Scientist: The target is a HicB family antitoxin from a type II toxin-antitoxin system of a Dehalococcoidia bacterium. Its site consists mostly of strands, with adjoining loops and a helical patch.

The target sequence is: MKGDNHAAVVEFKFRVVVEPDDDNFFAYCPDLLGLSTCGHTRNEALENMKDAATAYLRSLIKHRDPIPVGVITDIKLPKGLGTKSRSQSGRGSREEELVVATALS

The starting antibody Fv is: VH: EVKLLESGGGLVKPGGSLKLSCTASGIDFEEYLMSWVRQIPEKRLEWVASIDSDGDTLYPDSVAGRFTISRDNVRNILYLQMSSLRSEDTALYYCARGAILSYWGQGTLVTVSS VL: DIVMTQAAFSNPVTLGTSASISCRSTKSLPPFLPNYNLYWYLQKPGQSPQLLIYQLSHRASGVPNRFSSSGSGTDFTLRISRVEAEDVGVYYCAQSLGLLFTFGGGTKLEIK

Predicted starting complex, target first:
């Protein structure tokens, strides 16, 4: 039962908004309440958001807490099983879509 | 220069309704998250509503279902529609800009009293 | 829910000396948040709040370097070196979980 080495991978897709403020850039996730980050550049703020979101979502999975509404999840199963993913479009000028992935454990 | 000016406060009876406005200038209004924060007479600050650049809204349980935040990105006006007002809603209401609440208006006073 | 607690008054300070203002949370703030998303605001007499420090240690534009902030877990401190008369007011800490701001009760800085 252990180590069949086919751990499922879950991908999370969610919106991120980046605002310039006070000579820095601030990222927040409307659908992941509690996450905001900053950086000296837009890309730095987004990279920090990927790290924070990965840790946050791993914590939800570990503690079996529900995934927030609005987060698109796509579970990647071993060969022979299909997954269906949804994509999102239609965003404000400062809105981006981030994808993070983690193994189910 | 960023300027935020609130208006629409006044005296209202419990159970009543009131609509607050915040006129914004000197910013790219439609690109920013906007919030309402109130200051209760004991000088406590309490966040009461936010609306992001995409129009998505968020409220604490204390006002959910009673308050509605909205925005007019053409006229650069932020609104707070308040209904079913209670005495504990008495406060000075500020609008604030951005995810870090970087700029605040001067506030408009709402008094809920019978 | 997280509650941010502050004493209502600081110890009165002499102009030119240092002051410290404490802020405590009821739960340990998540360490995966950049700098705990902790903020400080100053409300001078008769004015609206103004942003002083964001994300624990970043001073907002125009804030002098005699203002600093530190802390971890549940305990956070704003330090003001060389207090000036213009520093009088109420200092609020705030914690942000994304769009959810929770403010402390405020600490009034007094000069003797």
């Amino acid at each position: 039962m252990k180590g069949d080495n086919h751990a499922a991978v879950v991908e999370f897709k969610f919106r991120v908004v980046v605002e310039p403020d006070d000579d820095n850039f601030f990222a927040y996730c409307p659908d992941l309440l509690g996450l905001s980050t900053c950086g000296h550049t837009r890309n730095e703020a987004l990279e920090n958001m990927k790290d924070a979101a990965t840790a946050y979502l791993r914590s939800l999975i570990k503690h079996r807490d529900p995934i927030p509404v609005g987060v698109i999840t796509d579970i990647k199963l071993p060969k022979g099983l299909g997954t269906k993913s949804r994509s999102q479009s239609g965003r404000g000028s400062r809105e981006e879509e981030l994808v993070v992935a983690t193994a189910l454990s | 220069e960023v300027k935020l000016l609130e208006s629409g406060g006044g005296l209202v009876k419990p159970g009543g309704s009131l609509k607050l406005s915040c006129t914004a200038s000197g910013i790219d209004f439609e690109e920013y998250l906007m919030s309402w924060v109130r200051q209760i007479p004991e000088k406590r600050l309490e966040w009461v509503a936010s609306i992001d650049s995409d129009g998505d809204t968020l409220y604490p349980d204390s006002v959910a279902g009673r308050f509605t935040i909205s925005r007019d990105n053409v006229r650069n006006i932020l609104y707070l529609q308040m209904s079913s007002l209670r005495s504990e809603d008495t406060a000075l209401y500020y609008c604030a800009r951005g995810a870090i609440l970087s700029y605040w208006g001067q506030g408009t006073l709402v008094t809920v009293s019978s | 829910d997280i509650v941010m607690t502050q004493a209502a008054f600081s110890n009165p300070v002499t102009l030119g000396t240092s002051a410290s203002i404490s802020c405590r949370s009821t739960k340990s703030l998540p360490p995966f948040l950049p700098n705990y998303n902790l903020y400080w605001y100053l409300q001078k007499p008769g004015q609206s709040p103004q942003l002083l420090i964001y994300q624990l240690s970043h001073r907002a534009s125009g804030v002098p370097n005699r203002f600093s902030s530190s802390g971890s877990g549940t305990d956070f401190t704003l330090r003001i070196s060389r207090v000036e008369a213009e520093d009088v007011g109420v200092y609020y800490c705030a914690q942000s979980l994304g769009l959810l701001f929770t403010f402390g009760g405020g600490t009034k800085l007094e000069i003797k």

Colleague: The structures are predicted and each outcome comes from scoring their interfaces, so nothing here is measured. H: and L: mark the binder's heavy and light chains, each numbered sequentially, and target residues have no prefix. Each trial modifies the template, the best design so far.

Scientist: What does P to Y at position L:34, in CDR-L1, do?

Colleague: Predicted affinity rises, and this becomes the template. The proline rests against T37, whereas the tyrosine has no stable target partner. Nearby, L:L33 gains contact with D51 and L:F32 leaves A55, so the benefit may be indirect, through a reshaped loop.

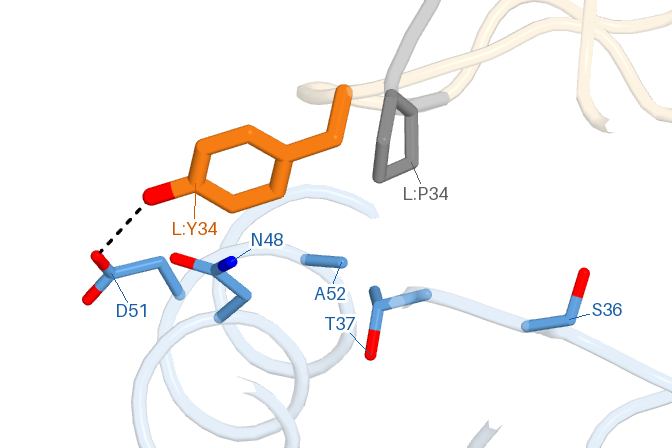
P to Y at position L:34, with the old side chain gray, the new one orange, and target residues including T37 and D51 blue. Here and below, any dashes link polar atoms that lie close in one sampled model; the description keeps to bonds found in a majority of the models.

Scientist: How about D to N at position H:54 with Y to G at position L:34?

Colleague: That pair is inferior by the score and is dropped. In CDR-H2, H:N54 trades a salt bridge with R15 and an unfavorable approach to E95 for a hydrogen bond to E95. The glycine makes no lasting contact, and L:L33 loses D51 and A52, perhaps because the loop loosens.

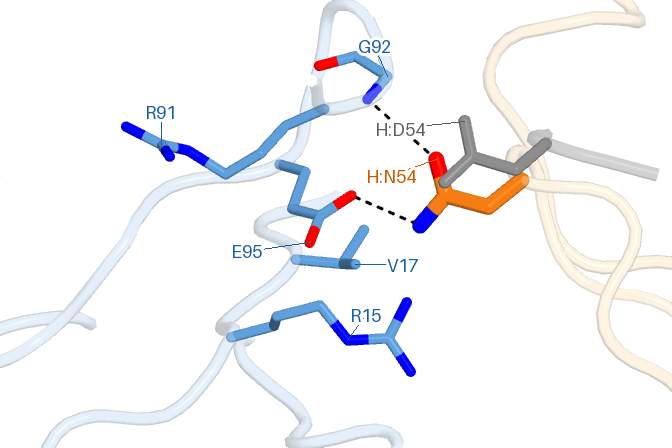
D to N at position H:54, shown with R15 and E95.

Scientist: And I to K at position H:100 with F to W at position L:101?

Colleague: This is superior by the score, and both substitutions carry forward. In CDR-H3, isoleucine lies against D21 and F26. Lysine keeps F26 and forms a salt bridge with D21, which H:R97 gives up. A hydrocarbon stem with a positive tip plausibly suits a ring beside an acid. Neither residue at L:101 steadily touches the target, but an indirect contribution remains possible.

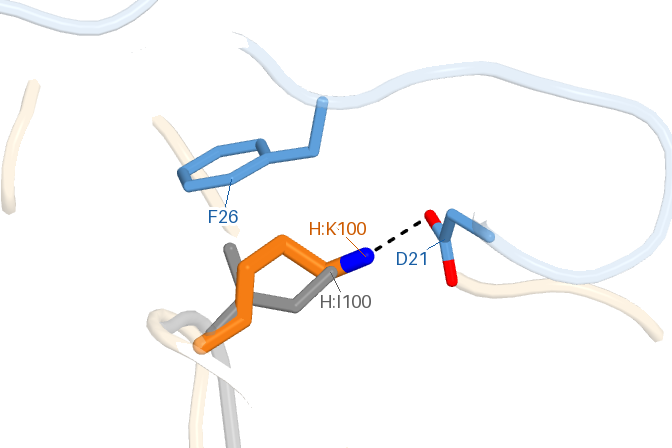
I to K at position H:100, shown with D21 and F26.

Scientist: What follows from E to D at position H:31 with D to N at position H:54?

Colleague: Predicted affinity is about level, so the template stays. H:E31 only grazes the target, while H:D31 forms a salt bridge with R94. H:N54 removes a negative charge near E95 and hydrogen-bonds to it and to the G92 backbone. These attractive-looking contacts bring no clear gain.

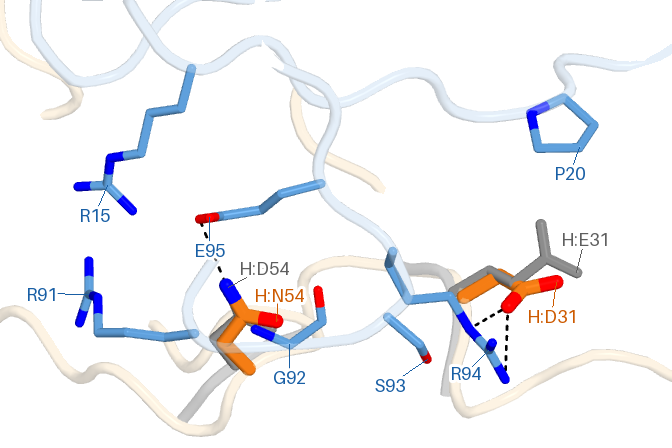
E to D at position H:31 and D to N at position H:54, shown with G92, R94 and E95.

Scientist: What about K to I at position H:100 with Y to I at position L:34?

Colleague: Predicted affinity falls, and neither is kept. H:I100 retains F26 but cannot pair with D21, although H:R97 resumes that salt bridge. L:I34, like the tyrosine, has no steady partner, while L:N37 and L:Q55 lose hydrogen bonds to the target backbone. Either substitution could be responsible.

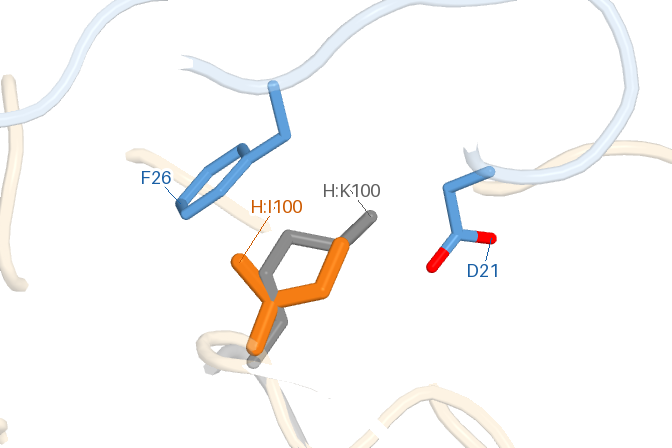
K to I at position H:100, shown with D21 and F26.

Scientist: And E to D at position H:30 with Y to F at position L:34?

Colleague: They roughly tie with the template, which stays. A glancing contact with R94 becomes a salt bridge from H:D30. L:F34 still has no consistent target contact, and the tie suggests the tyrosine hydroxyl is dispensable.

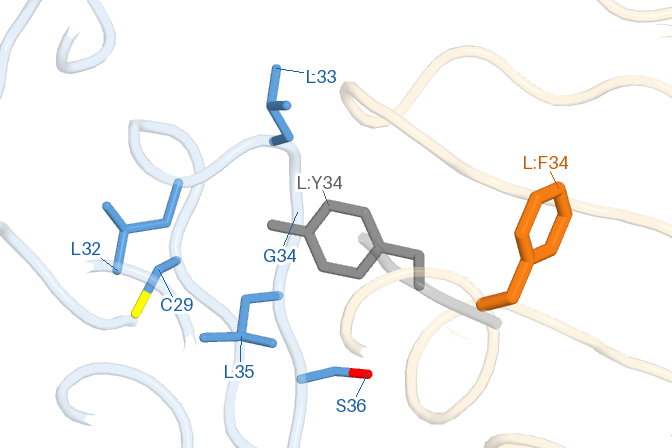
Y to F at position L:34, shown with G34, L35 and S36.

Scientist: How does L to I at position H:33 fare with L to R at position L:99?

Colleague: It is far inferior by the score, and both are discarded. H:I33 keeps the backbone hydrogen bond to E19 and adds contact with Y28. In CDR-L3, L:L99 nestles against Y28, P30 and G34, but arginine retains only Y28. A charge may fit this largely nonpolar patch poorly, though the trial cannot separate the two substitutions.

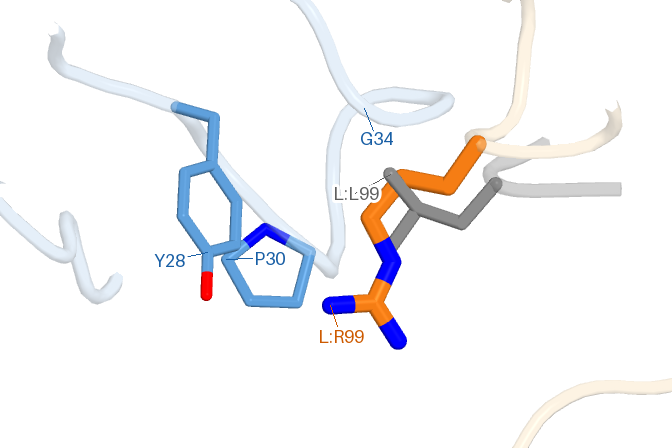
L to R at position L:99, shown with Y28, P30 and G34.

Scientist: What does E to D at position H:31 do alone?

Colleague: Predicted affinity is essentially unchanged, as is the template. The R94 salt bridge again replaces a faint contact without benefit. Since adding H:N54 also gives a tie, glycine at L:34 looks the likelier cause of the second trial's decline, albeit on an earlier template.

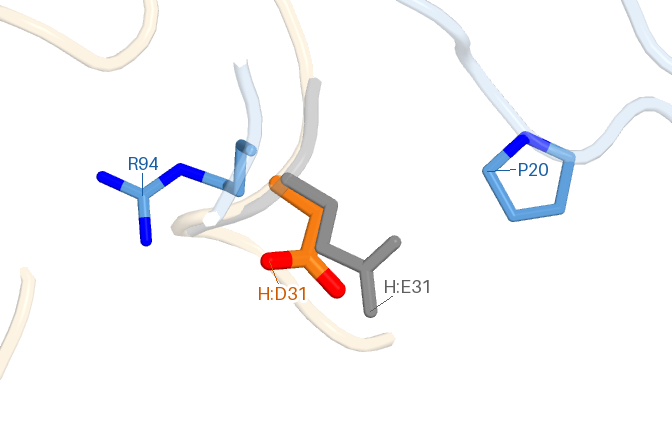
E to D at position H:31, shown with P20 and R94.

Scientist: And F to Y at position L:32 with L to V at position L:99?

Colleague: Predicted affinity falls, so the template stands. L:Y32 settles against Y56, which phenylalanine only brushes. Valine, however, loses the leucine's contacts with Y28, P30 and G34, and neighboring L:G98 loses its backbone hydrogen bond with the target's L33. Together with the arginine result, this suggests L:99 needs both reach and nonpolar character.

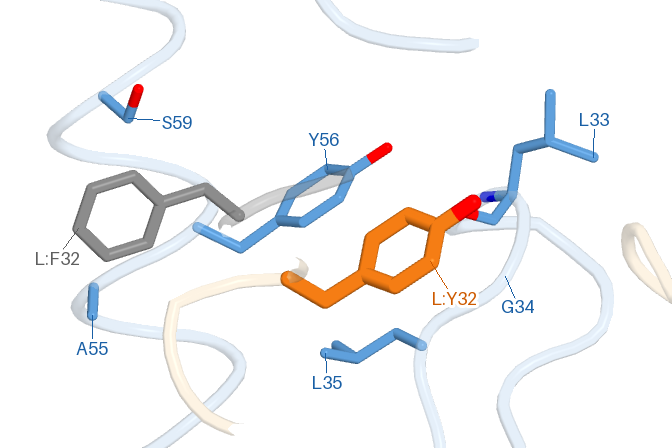
F to Y at position L:32, shown with L35, A55 and Y56.

Scientist: What happens with E to Y at position H:30 and Y to F at position L:34?

Colleague: The design is comparable by the score and is not adopted. H:Y30 gives up a marginal contact with R94. L:F34 again has no regular partner, while L:F32 picks up S59.

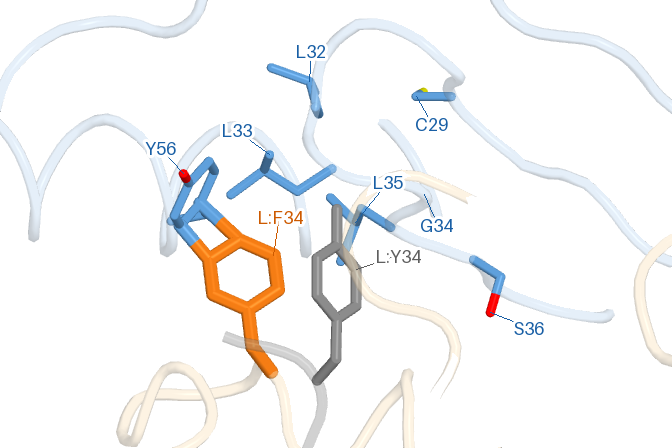
Y to F at position L:34, shown with L35, S36 and Y56.

Scientist: How about K to V at position H:100 with L to W at position L:97?

Colleague: Predicted affinity falls sharply, and neither carries forward. In the template, H:K100 engages D21 and F26, and L:L97 touches the target's L33. The variant cannot be placed reliably, so its contacts are unknown. Lost charge and added bulk are only possible explanations.

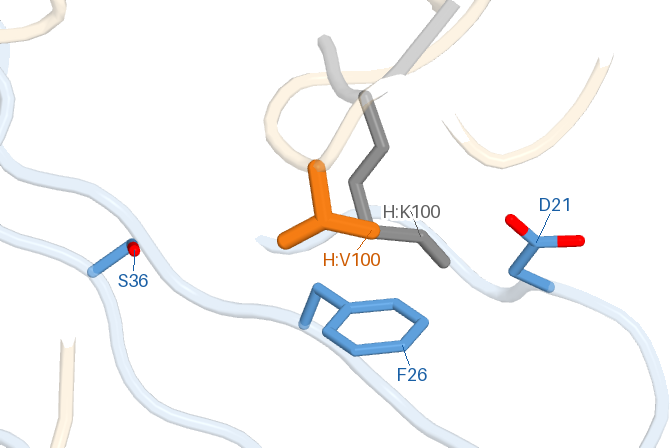
K to V at position H:100, shown with D21, F26 and S36.

Scientist: And A to L at position H:99 with L to S at position L:97?

Colleague: This pair is far inferior by the score and is set aside. H:L99 keeps alanine's contacts with E19, F26 and Y28, while the small, polar L:S97 scarcely reaches the target's L33. H:Y32 and L:Q55 also lose hydrogen bonds to the target backbone. Crowding at H:99 or weaker packing at L:97 might shift the interface.

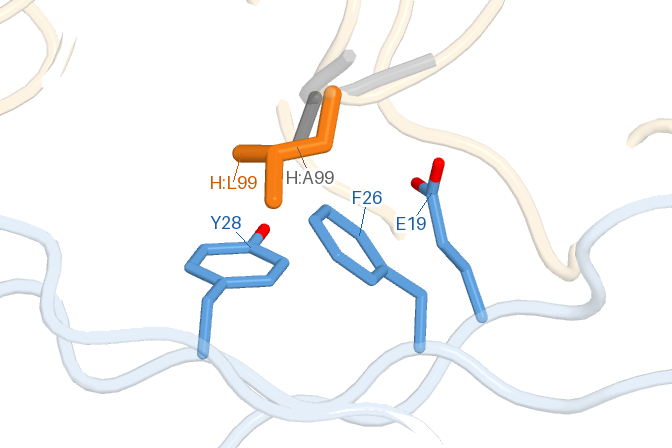
A to L at position H:99, shown with E19, F26 and Y28.

Scientist: What comes of F to I at position L:32 with Y to F at position L:34?

Colleague: Predicted affinity hardly moves, and the template remains. L:I32 makes fuller contact with Y56, L:F34 has no persistent contact, and L:Y54 loses C38. A ring at L:32 appears optional.

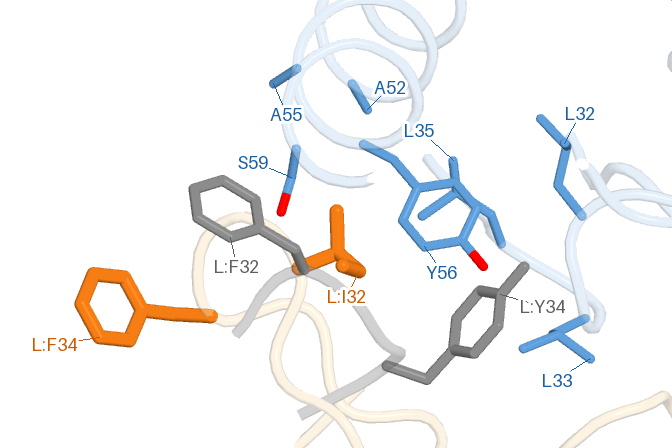
F to I at position L:32 and Y to F at position L:34, shown with L35, A55 and Y56.

Scientist: And D to L at position H:52 with L to R at position H:58?

Colleague: Predicted affinity rises, and both enter the template. H:D52 sits near the similarly charged E95, whereas leucine drops that charge and meets P30. H:L58 has no steady contact, and arginine there approaches R15, which looks unfavorable. Elsewhere, H:D54 regains its R15 salt bridge and H:L33 its contact with Y28. Replacing repulsion with packing is a plausible explanation, but neither substitution is tested alone.

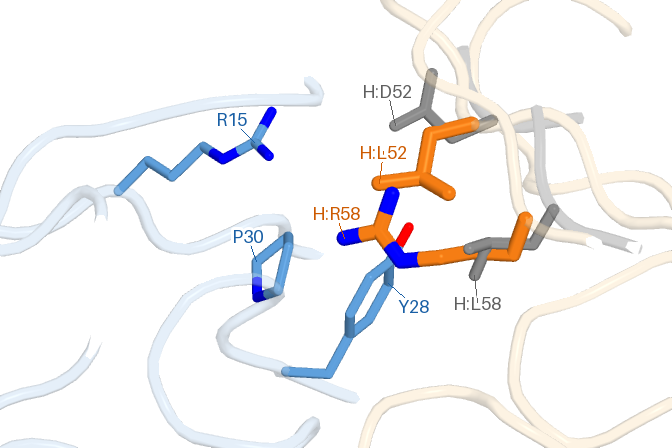
D to L at position H:52 and L to R at position H:58, shown with R15, Y28 and P30.

Scientist: What about E to D at position H:31 with P to Q at position L:31?

Colleague: The result is about equal by the score, so neither is retained. H:D31 turns fleeting contacts into a hydrogen bond to S93 and a salt bridge with R94. Neither proline nor glutamine at L:31 holds on to the target.

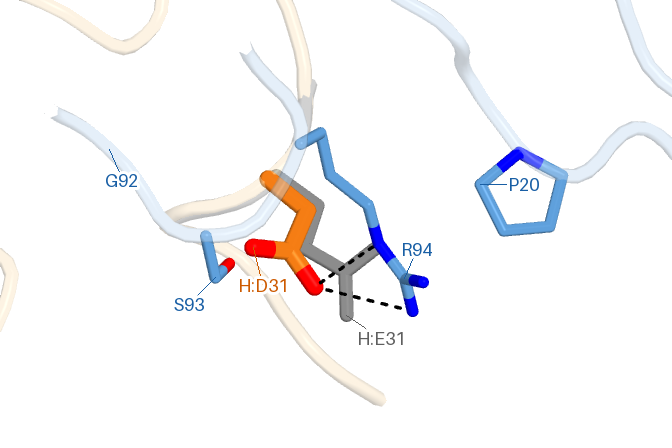
E to D at position H:31, shown with S93 and R94.

Scientist: Which design is best overall?

Colleague: The current template, carrying H:L52, H:R58, H:K100, L:Y34 and L:W101. It is far superior to the start by the score, and its interface is predicted with moderate confidence.

Its sequence is: VH: EVKLLESGGGLVKPGGSLKLSCTASGIDFEEYLMSWVRQIPEKRLEWVASILSDGDTRYPDSVAGRFTISRDNVRNILYLQMSSLRSEDTALYYCARGAKLSYWGQGTLVTVSS VL: DIVMTQAAFSNPVTLGTSASISCRSTKSLPPFLYNYNLYWYLQKPGQSPQLLIYQLSHRASGVPNRFSSSGSGTDFTLRISRVEAEDVGVYYCAQSLGLLWTFGGGTKLEIK

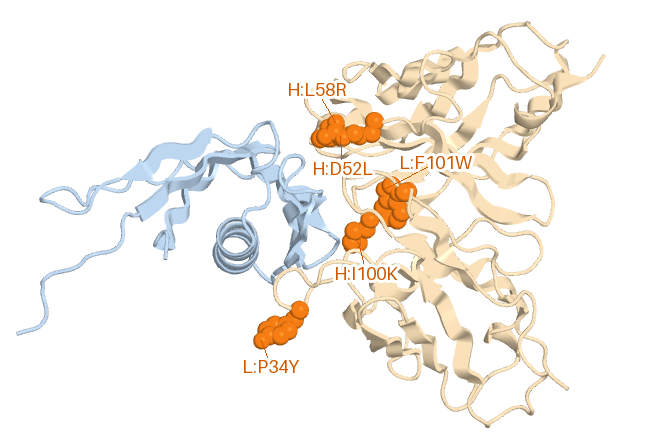
The whole final complex, with the target pale blue, the binder pale orange, and side chains that differ from the start as orange spheres.

Scientist: So what does this target want from a binder?

Colleague: The predictions favor lysine at H:100 against D21 and F26, a small residue at H:99 beside F26 and Y28, and leucines at L:97, L:99 and H:52 around the target's Y28, P30 and L33. They also favor an aromatic residue at L:34, probably for loop shape. The best model retains acidic H:D54 and H:D56 against R15, nonpolar L:F32 and L:L33 on the helix, and backbone hydrogen bonds to E19.

Designs with arginine or valine at L:99, serine or tryptophan at L:97, or glycine or isoleucine at L:34 have lower predicted affinity, so those are choices to avoid, and extra salt bridges to R94 offer no clear gain. Most of these preferences are inferred from paired substitutions, so each position's share remains uncertain.